The starting design is a small helical binder, modelled against a helix of its target, a DUF4440 domain-containing protein from Granulicella.

Target sequence: MAVIAVLGVRGTVRAEGQAGSTAHEHKRTLHPKRAEREEVEALEHQWEKAMLAGDVATMDRLLSDDYLGVTITGDLLTKNQQLDRMRDRQLMMTKLQTTESRIKLIGHIAIVTSLAQISGQMDGKAVDGSFRYTRVYQRLSNGSWRITSFEATRVQPGYRLGQHPDSETGQE

Starting binder sequence: MELVFKSFEEFDRAFRERYGNEISDLALEGAYWRFIKKNGGGKGLTKEEVLEYYYRYLREDDDEEERRRRRQ

Folding the sequences together gives this model.
């Protein structure tokens, strides 16, 4: 199956830029929106891995010192509070599967939304379900990105507008 | 089904060898994971074809299709 062929036959080699003999300037650094989106995509992957691994050092690098997060239970956490809960295993994810991810770039801000299936534990209570969350990154003057905010909302499984909620499979 | 590149390290090394350092390491990391996630690891393509696709992709600043839709 030709999955890459869907990218269009844009595979033809276009030799743009090889005639750069007239440029006495330093090569200009390209800052296309696509490259910035890929940077944020990489950080999303790093965030997912850090949460699944309980990797406090990585999370410390990802979070802004000004970070404020709203947990899936509605609690507000500062950066240090989140890191402490991860150290103490009071904030853990054992499953995190994301879909429907979208990244919007607005100046120095990246806004990420994702649909996620999450299993884990928060403050001794099991967490399991489908959530839609928003994570906001700020690009610093040195070019690095930091997470400034997070909020998640539980999505009811199987619920549609005008429909009664069904019971979950096999319990209660 | 085998991935065309077995790791990010392999992808990064090959990309750098061919295209230099114009694109940030973080952007290459993102491109690699998008490639794995969305495109099935490049089935049916050579390493060279995958590298050329992402080099062109990451250098474009053009949201031309999106801009045309907005004007319609």
């Amino acid at each position: 199956m030709a999955v890459i062929a869907v990218l269009g036959v844009r595979g033809t080699v276009r030799a743009e830029g090889q005639a750069g003999s007239t440029a006495h300037e330093h090569k200009r650094t390209l800052h296309p929106k696509r490259a910035e989106r890929e940077e944020v995509e990489a950080l999303e992957h790093q965030w997912e891995k850090a949460m699944l691994a309980g990797d406090v050092a990585t999370m410390d690098r990802l979070l802004s010192d000004d970070y404020l997060g709203v947990t899936i239970t509605g609690d507000l956490l500062t950066k240090n509070q989140q890191l402490d809960r991860m150290r103490d295993r009071q904030l853990m994810m054992t499953k995190l599967q994301t879909t429907e991810s979208r990244i919007k770039l607005i100046g120095h801000i990246a806004i990420v939304t994702s649909l996620a299936q999450i299993s884990g534990q928060m403050d001794g209570k099991a967490v399991d379900g489908s959530f839609r969350y928003t994570r906001v990154y700020q690009r610093l003057s040195n070019g690095s990105w930091r997470i400034t905010s997070f909020e998640a909302t539980r999505v009811q499984p199987g619920y549609r507008l005008g429909q009664h909620p069904d019971s979950e499979t096999g319990q209660e | 089904m085998e991935l065309v590149f077995k790791s990010f390290e392999e992808f990064d090394r090959a990309f750098r060898e061919r295209y230099g350092n114009e694109i940030s390491d973080l952007a290459l990391e993102g491109a690699y994971w998008r490639f794995i996630k969305k495109n099935g690891g490049g089935k049916g393509l050579t390493k060279e074809e995958v590298l050329e696709y992402y080099y062109r992709y990451l250098r474009e600043d053009d949201d031309e299709e999106e801009r045309r839709r907005r004007r319609q």

The binder's second helix lays L26, A27, E29, W33 and R34 along the target between A35 and Q46. Binder Y57, L58 and E60, in and just after the third helix, gather around target R34, A35 and E38. All structures and outcomes here are computed by a structural model, so the effects are plausible predictions that no experiment has verified.

Each candidate is built on and compared with the template, the best design so far. Replacements always refer to the binder.

What happens with E22→F/A27→H/Y57→W? Binder E22 grazes target L30, A27 rests on target A35, and Y57 lies against target R34 and E38, hydrogen-bonding to the latter. Predicted affinity decreases sharply, and the model cannot place the binder reliably. Histidine may crowd alanine's small space, and tryptophan lacks tyrosine's hydroxyl, but the effects cannot be separated.

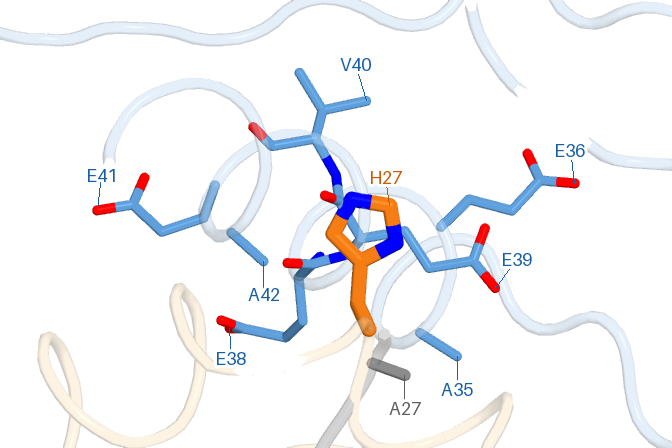
A27→H laid onto the template's pose near target A35, E38 and E39, with the old side chain gray, the new one orange and target residues blue. These views use one predicted model apiece and draw its polar contacts as dashes; the text counts only contacts that most of the models share.

How does N21→D/L58→F/E60→I fare? Binder N21 has no lasting contact, L58 sits against target A35 and E38, and E60 forms a salt bridge with target R34. Predicted binding is much weaker, with no dependable pose. Isoleucine cannot keep the salt bridge, and phenylalanine may fit leucine's space poorly; either could contribute.

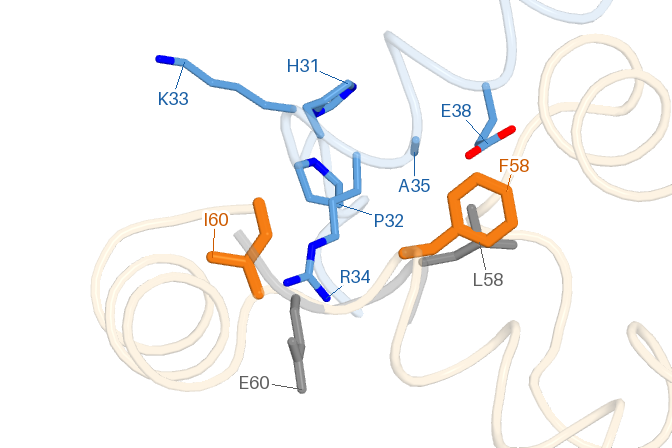
L58→F/E60→I laid onto the template's pose near target R34, A35 and E38.

What does L26→Q/E29→D/R59→K do? Binder L26 nestles against target E39, A42 and L43, E29 touches target A42 and hydrogen-bonds to Q46, and R59 brushes target K27 and L30. The result is a large decrease in predicted affinity and an uncertain placement. Possibly glutamine is too polar for leucine's patch, or the shorter aspartate cannot reach target Q46.

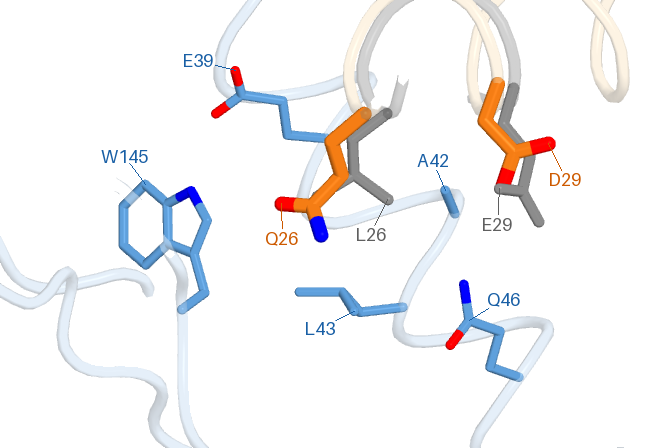
L26→Q/E29→D beside target E39, A42, L43 and Q46.

And A27→Y/L45→K/L58→V? Binder A27 and L58 both lean on target A35, L58 also meets target E38, and L45 makes no regular contact. Predicted binding is far weaker, and no convincing complex emerges. A bulky ring at 27 and a shorter branch at 58 may spoil the fit around target A35, though neither is tested alone.

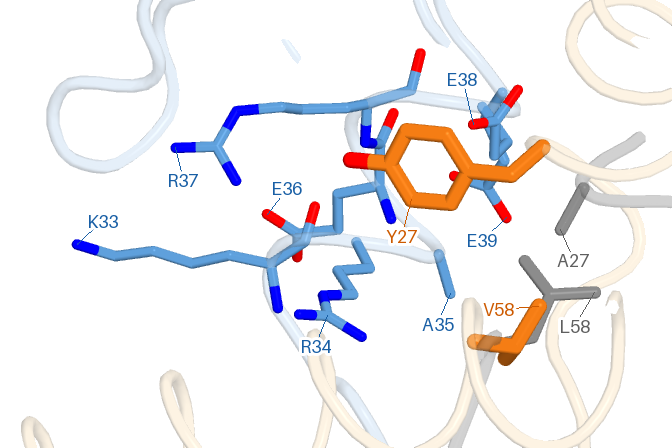
A27→Y/L58→V laid onto the template's pose around target A35 and E38.

What comes of R56→N, at a third-helix position with no stable hold on the target? Predicted affinity is essentially unchanged, and the starting design remains the template. Asparagine makes no steady contact either, although the binder shifts and its E65 gains a salt bridge with target R34. The arginine appears dispensable.

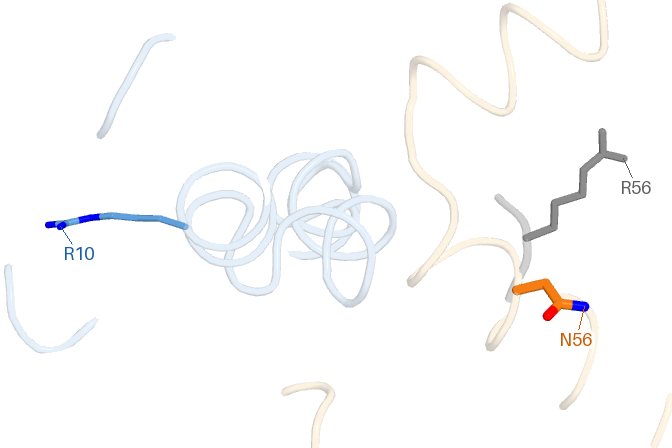
R56→N shown with target R10.

What about R56→P, at the same position off the interface? Predicted binding is stronger, and this candidate becomes the template. Proline also stays clear of the target, but the pose moves: binder E60 gains a backbone hydrogen bond with target R34, and binder D62 a salt bridge with target R37. Since asparagine also removes the charge without benefit, proline's constraint on the backbone is the likelier cause, perhaps by redirecting the acidic loop that follows.

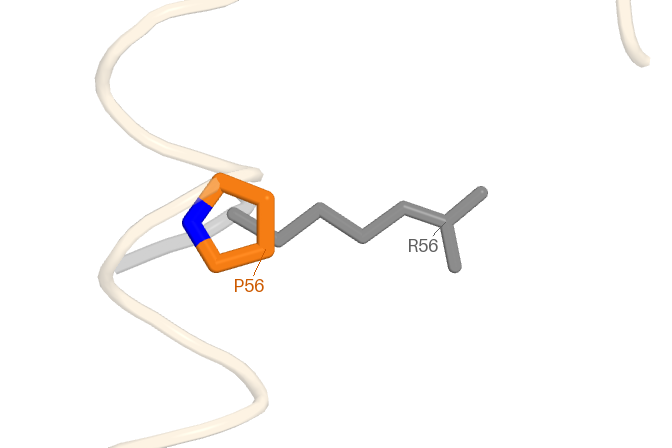
R56→P with the old binder laid onto the new pose and no target residue near enough to draw.

How does the template respond to S24→K/W33→Y/R34→H? Binder S24 hydrogen-bonds to target E39, W33 lies against target H45, and R34 forms a salt bridge with target E38. Predicted affinity decreases steeply, leaving no trustworthy pose. All three replacements alter a contact, so this result cannot show which matters.

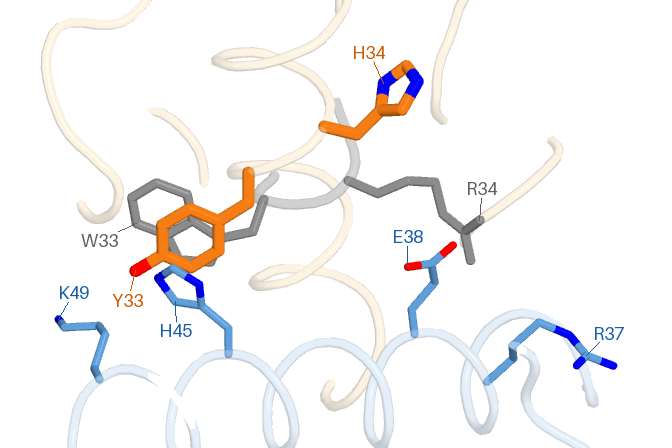
W33→Y/R34→H laid onto the template's pose near target E38 and H45.

Where does R34→Q/D62→G/E64→R lead? Binder R34 pairs with target E38 and binder D62 with target R37, while E64, in the fourth helix, has no persistent partner. Predicted binding is much weaker, and the binder finds no definite position. Neither salt bridge can survive, and the acidic stretch becomes less negative, which may suit the target's basic K33, R34 and R37 poorly.

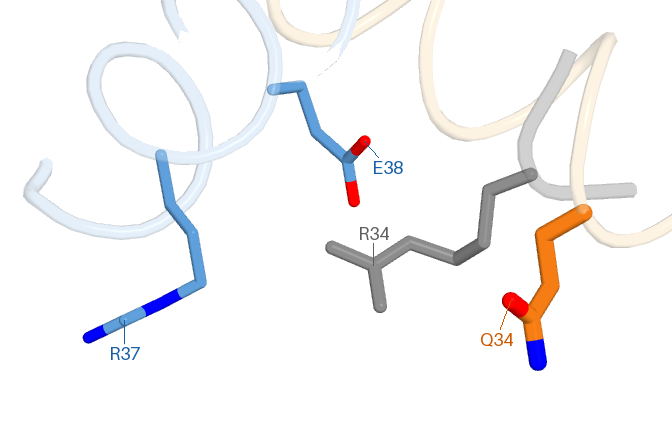
R34→Q laid onto the template's pose beside target R37 and E38.

What does R34→H do alone, given the binder arginine's salt bridge to target E38? Predicted affinity holds about level, and the template is kept. Histidine only skims target E38. As the pose shifts, binder D62 loses its bridge to target R37, and binder R67 approaches the similarly charged target R34. The salt bridge from binder position 34 seems not to be essential.

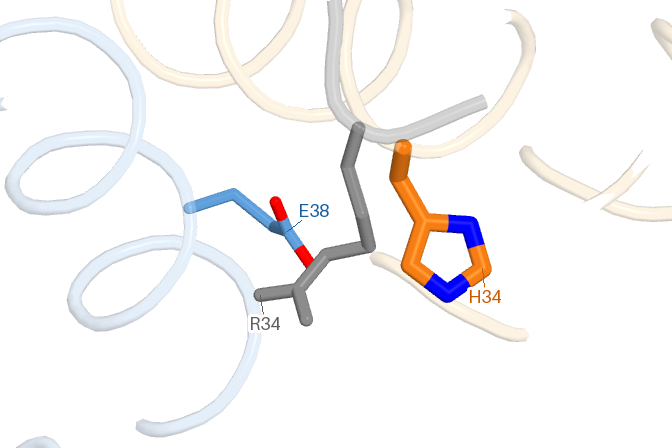
R34→H beside target E38, with the old binder laid onto the new pose.

What is the effect of L26→D, where leucine covers target E39, A42 and L43? Predicted affinity decreases greatly, and the model offers no credible arrangement. Aspartate probably both removes hydrophobic packing and brings a negative charge next to target E39. Along with the earlier glutamine candidate, this suggests that the patch disfavors polar side chains.

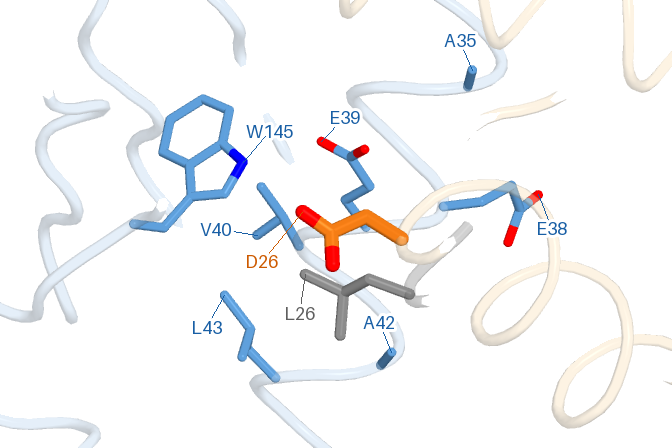
L26→D laid onto the template's pose near target E39, A42 and L43.

How does E64→K turn out, when the binder's glutamate has no steady partner on the target? Predicted binding is far weaker, with the placement left in doubt. No lost contact explains this. The negative charge may attract the basic target surface from a distance or stabilize the binder's own helix, and either reading fits the earlier candidate containing E64→R.

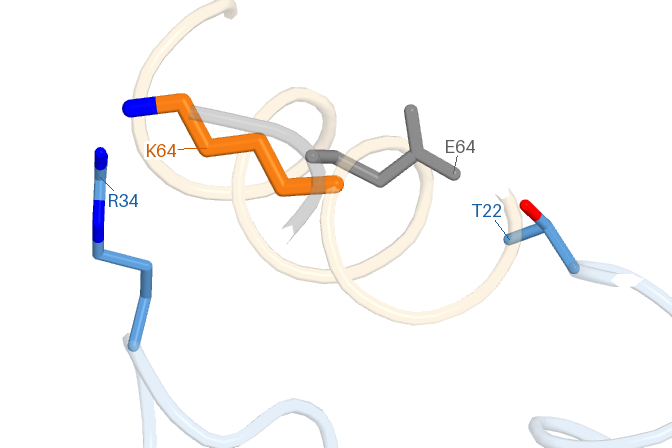
E64→K laid onto the template's pose with target T22 and R34.

What follows from W33→M/R34→I/D62→S? Binder W33 contacts target H45, while binder R34 and D62 make salt bridges to target E38 and R37, respectively. There is a large decrease in predicted affinity, and no reliable pose. Losing the aromatic ring and both charge pairs together may be too costly, though their shares are unknown.

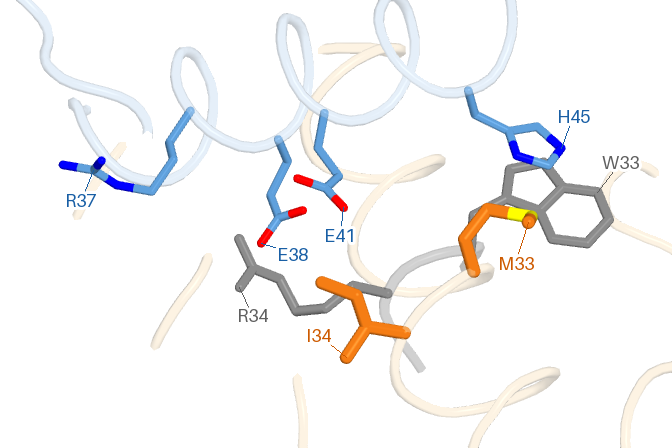
W33→M/R34→I laid onto the template's pose near target E38 and H45.

And D12→N/W33→Y/R34→H? Binder D12, in the first helix, has no regular target contact, W33 rests on target H45, and R34 pairs with target E38. Predicted affinity increases, making this the new template. In the shifted pose, tyrosine still lies against target H45, histidine hardly reaches target E38, and asparagine stays off the interface. R34→H alone is neutral, so the gain presumably involves one or both of the others, but the contacts do not explain it.

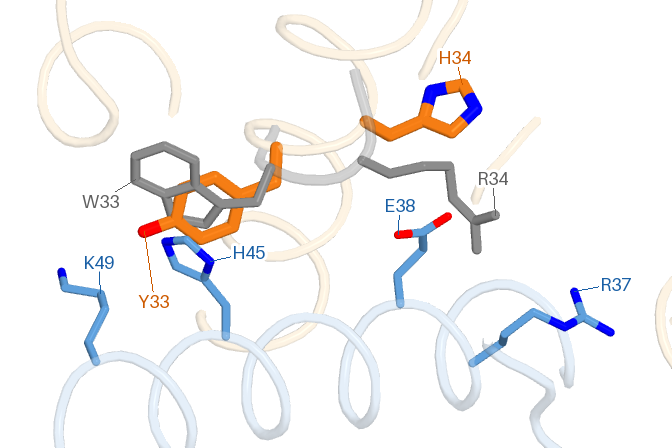
W33→Y/R34→H beside target R37, E38, H45 and K49.

What happens with F35→M, at a second-helix position that has no lasting contact with the target? Predicted binding is stronger, and the replacement is carried into the template. Methionine also makes no steady contact, yet the pose changes. Binder L58 now packs against target A35 and shares a backbone hydrogen bond with it, and binder D62 settles against target R34, while binder D61 loses a hydrogen bond to the backbone of target K33. The more flexible side chain may let the binder's helices sit differently.

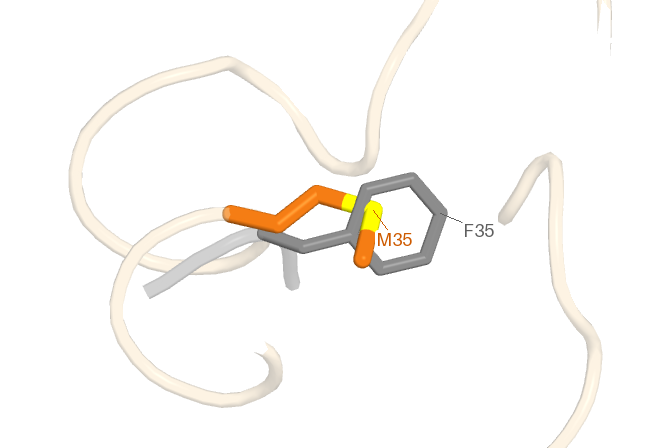
F35→M, with no target residue near enough to draw.

What does S24→K do, where the binder's loop serine hydrogen-bonds to target E39? Predicted affinity decreases sharply, and the complex is no longer well defined. Lysine might seem a natural partner for glutamate, but it is probably too long to reproduce serine's close contact. This could also explain the result for S24→K/W33→Y/R34→H, whose other replacements are now in the template.

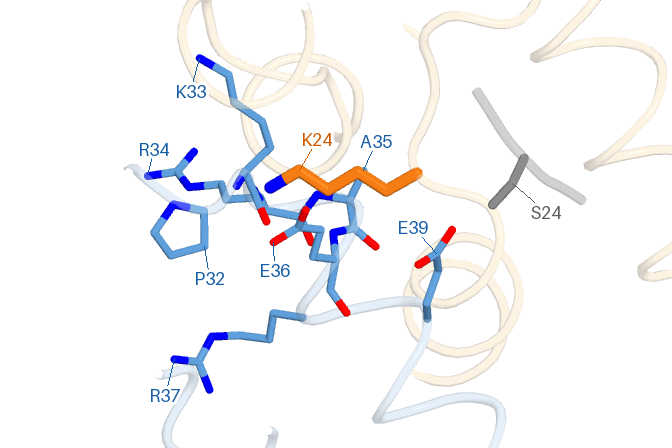
S24→K laid onto the template's pose near target A35, E36 and E39.

How does L26→M/D63→E/Q72→D fare? Binder L26 lies on target E39, A42 and L43, D63 lightly touches target R34, and the terminal Q72 has no fixed partner. Predicted binding is much weaker, without a dependable pose. Methionine is hydrophobic but lacks leucine's branched shape, which may matter here, although the other replacements could be responsible.

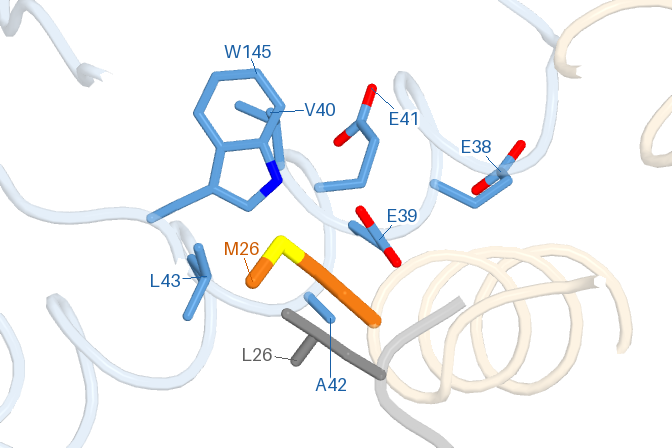
L26→M laid onto the template's pose near target E39, A42 and L43.

What about L26→M/D61→A/D63→E? Binder L26 and D63 have the contacts just described, and D61 forms a salt bridge with target K33. Predicted affinity again decreases greatly, and the binder's position is unresolved. Alanine cannot make that bridge. The shared L26→M and D63→E are also suspects, though neither is isolated.

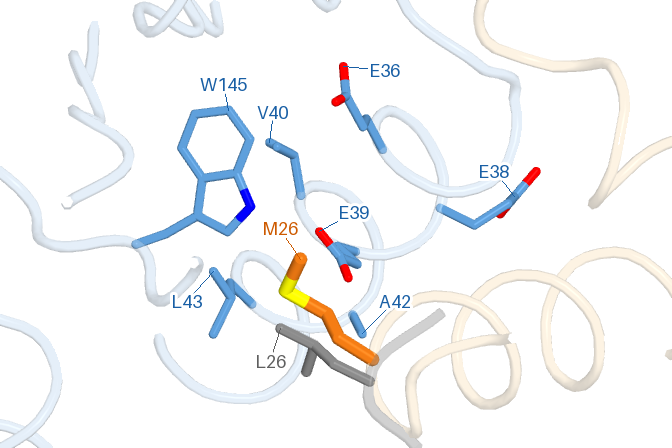
L26→M laid onto the template's pose among target E38, E39, A42 and L43.

The best design overall carries D12→N/W33→Y/R34→H/F35→M/R56→P. Its predicted binding is far stronger than the starting design's, and its interface is modelled with confidence.

Final binder sequence: MELVFKSFEEFNRAFRERYGNEISDLALEGAYYHMIKKNGGGKGLTKEEVLEYYYPYLREDDDEEERRRRRQ

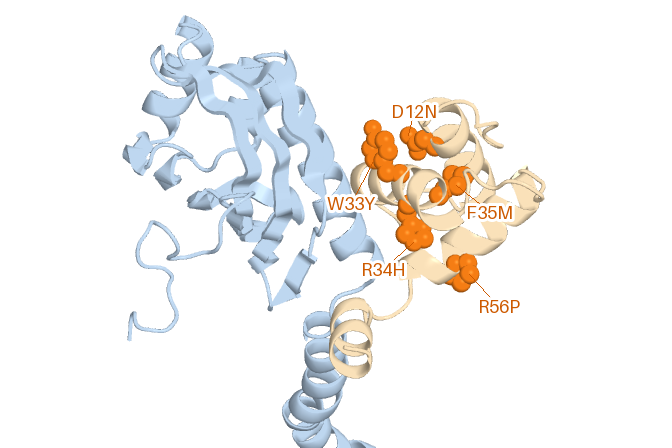
The whole final complex, with the target pale blue, the binder pale orange and the side chains that differ from the start as orange spheres.

Along the target helix, the predictions favor leucine at binder 26 against target E39, A42 and L43, and a small hydrogen-bonding serine at 24 for target E39. An aromatic ring at 33 suits target H45, while position 34 can do without arginine. Binder A27 on target A35, E29 reaching target Q46, and Y57 and L58 around target E38 complete this face, though they are changed only in combination.

Near target K33, R34 and R37, the predictions favor an acidic stretch: binder E60 and D62 supply backbone hydrogen bonds, D61 and D62 supply salt bridges, and E64 matters despite having no steady contact. Proline at 56 and methionine at 35 appear to help indirectly, by adjusting how the binder sits. The replacements to avoid are aspartate at 26, lysine at 24 or 64 and, less certainly, other departures from leucine at 26, bulky rings at 27 and loss of the loop's negative charges.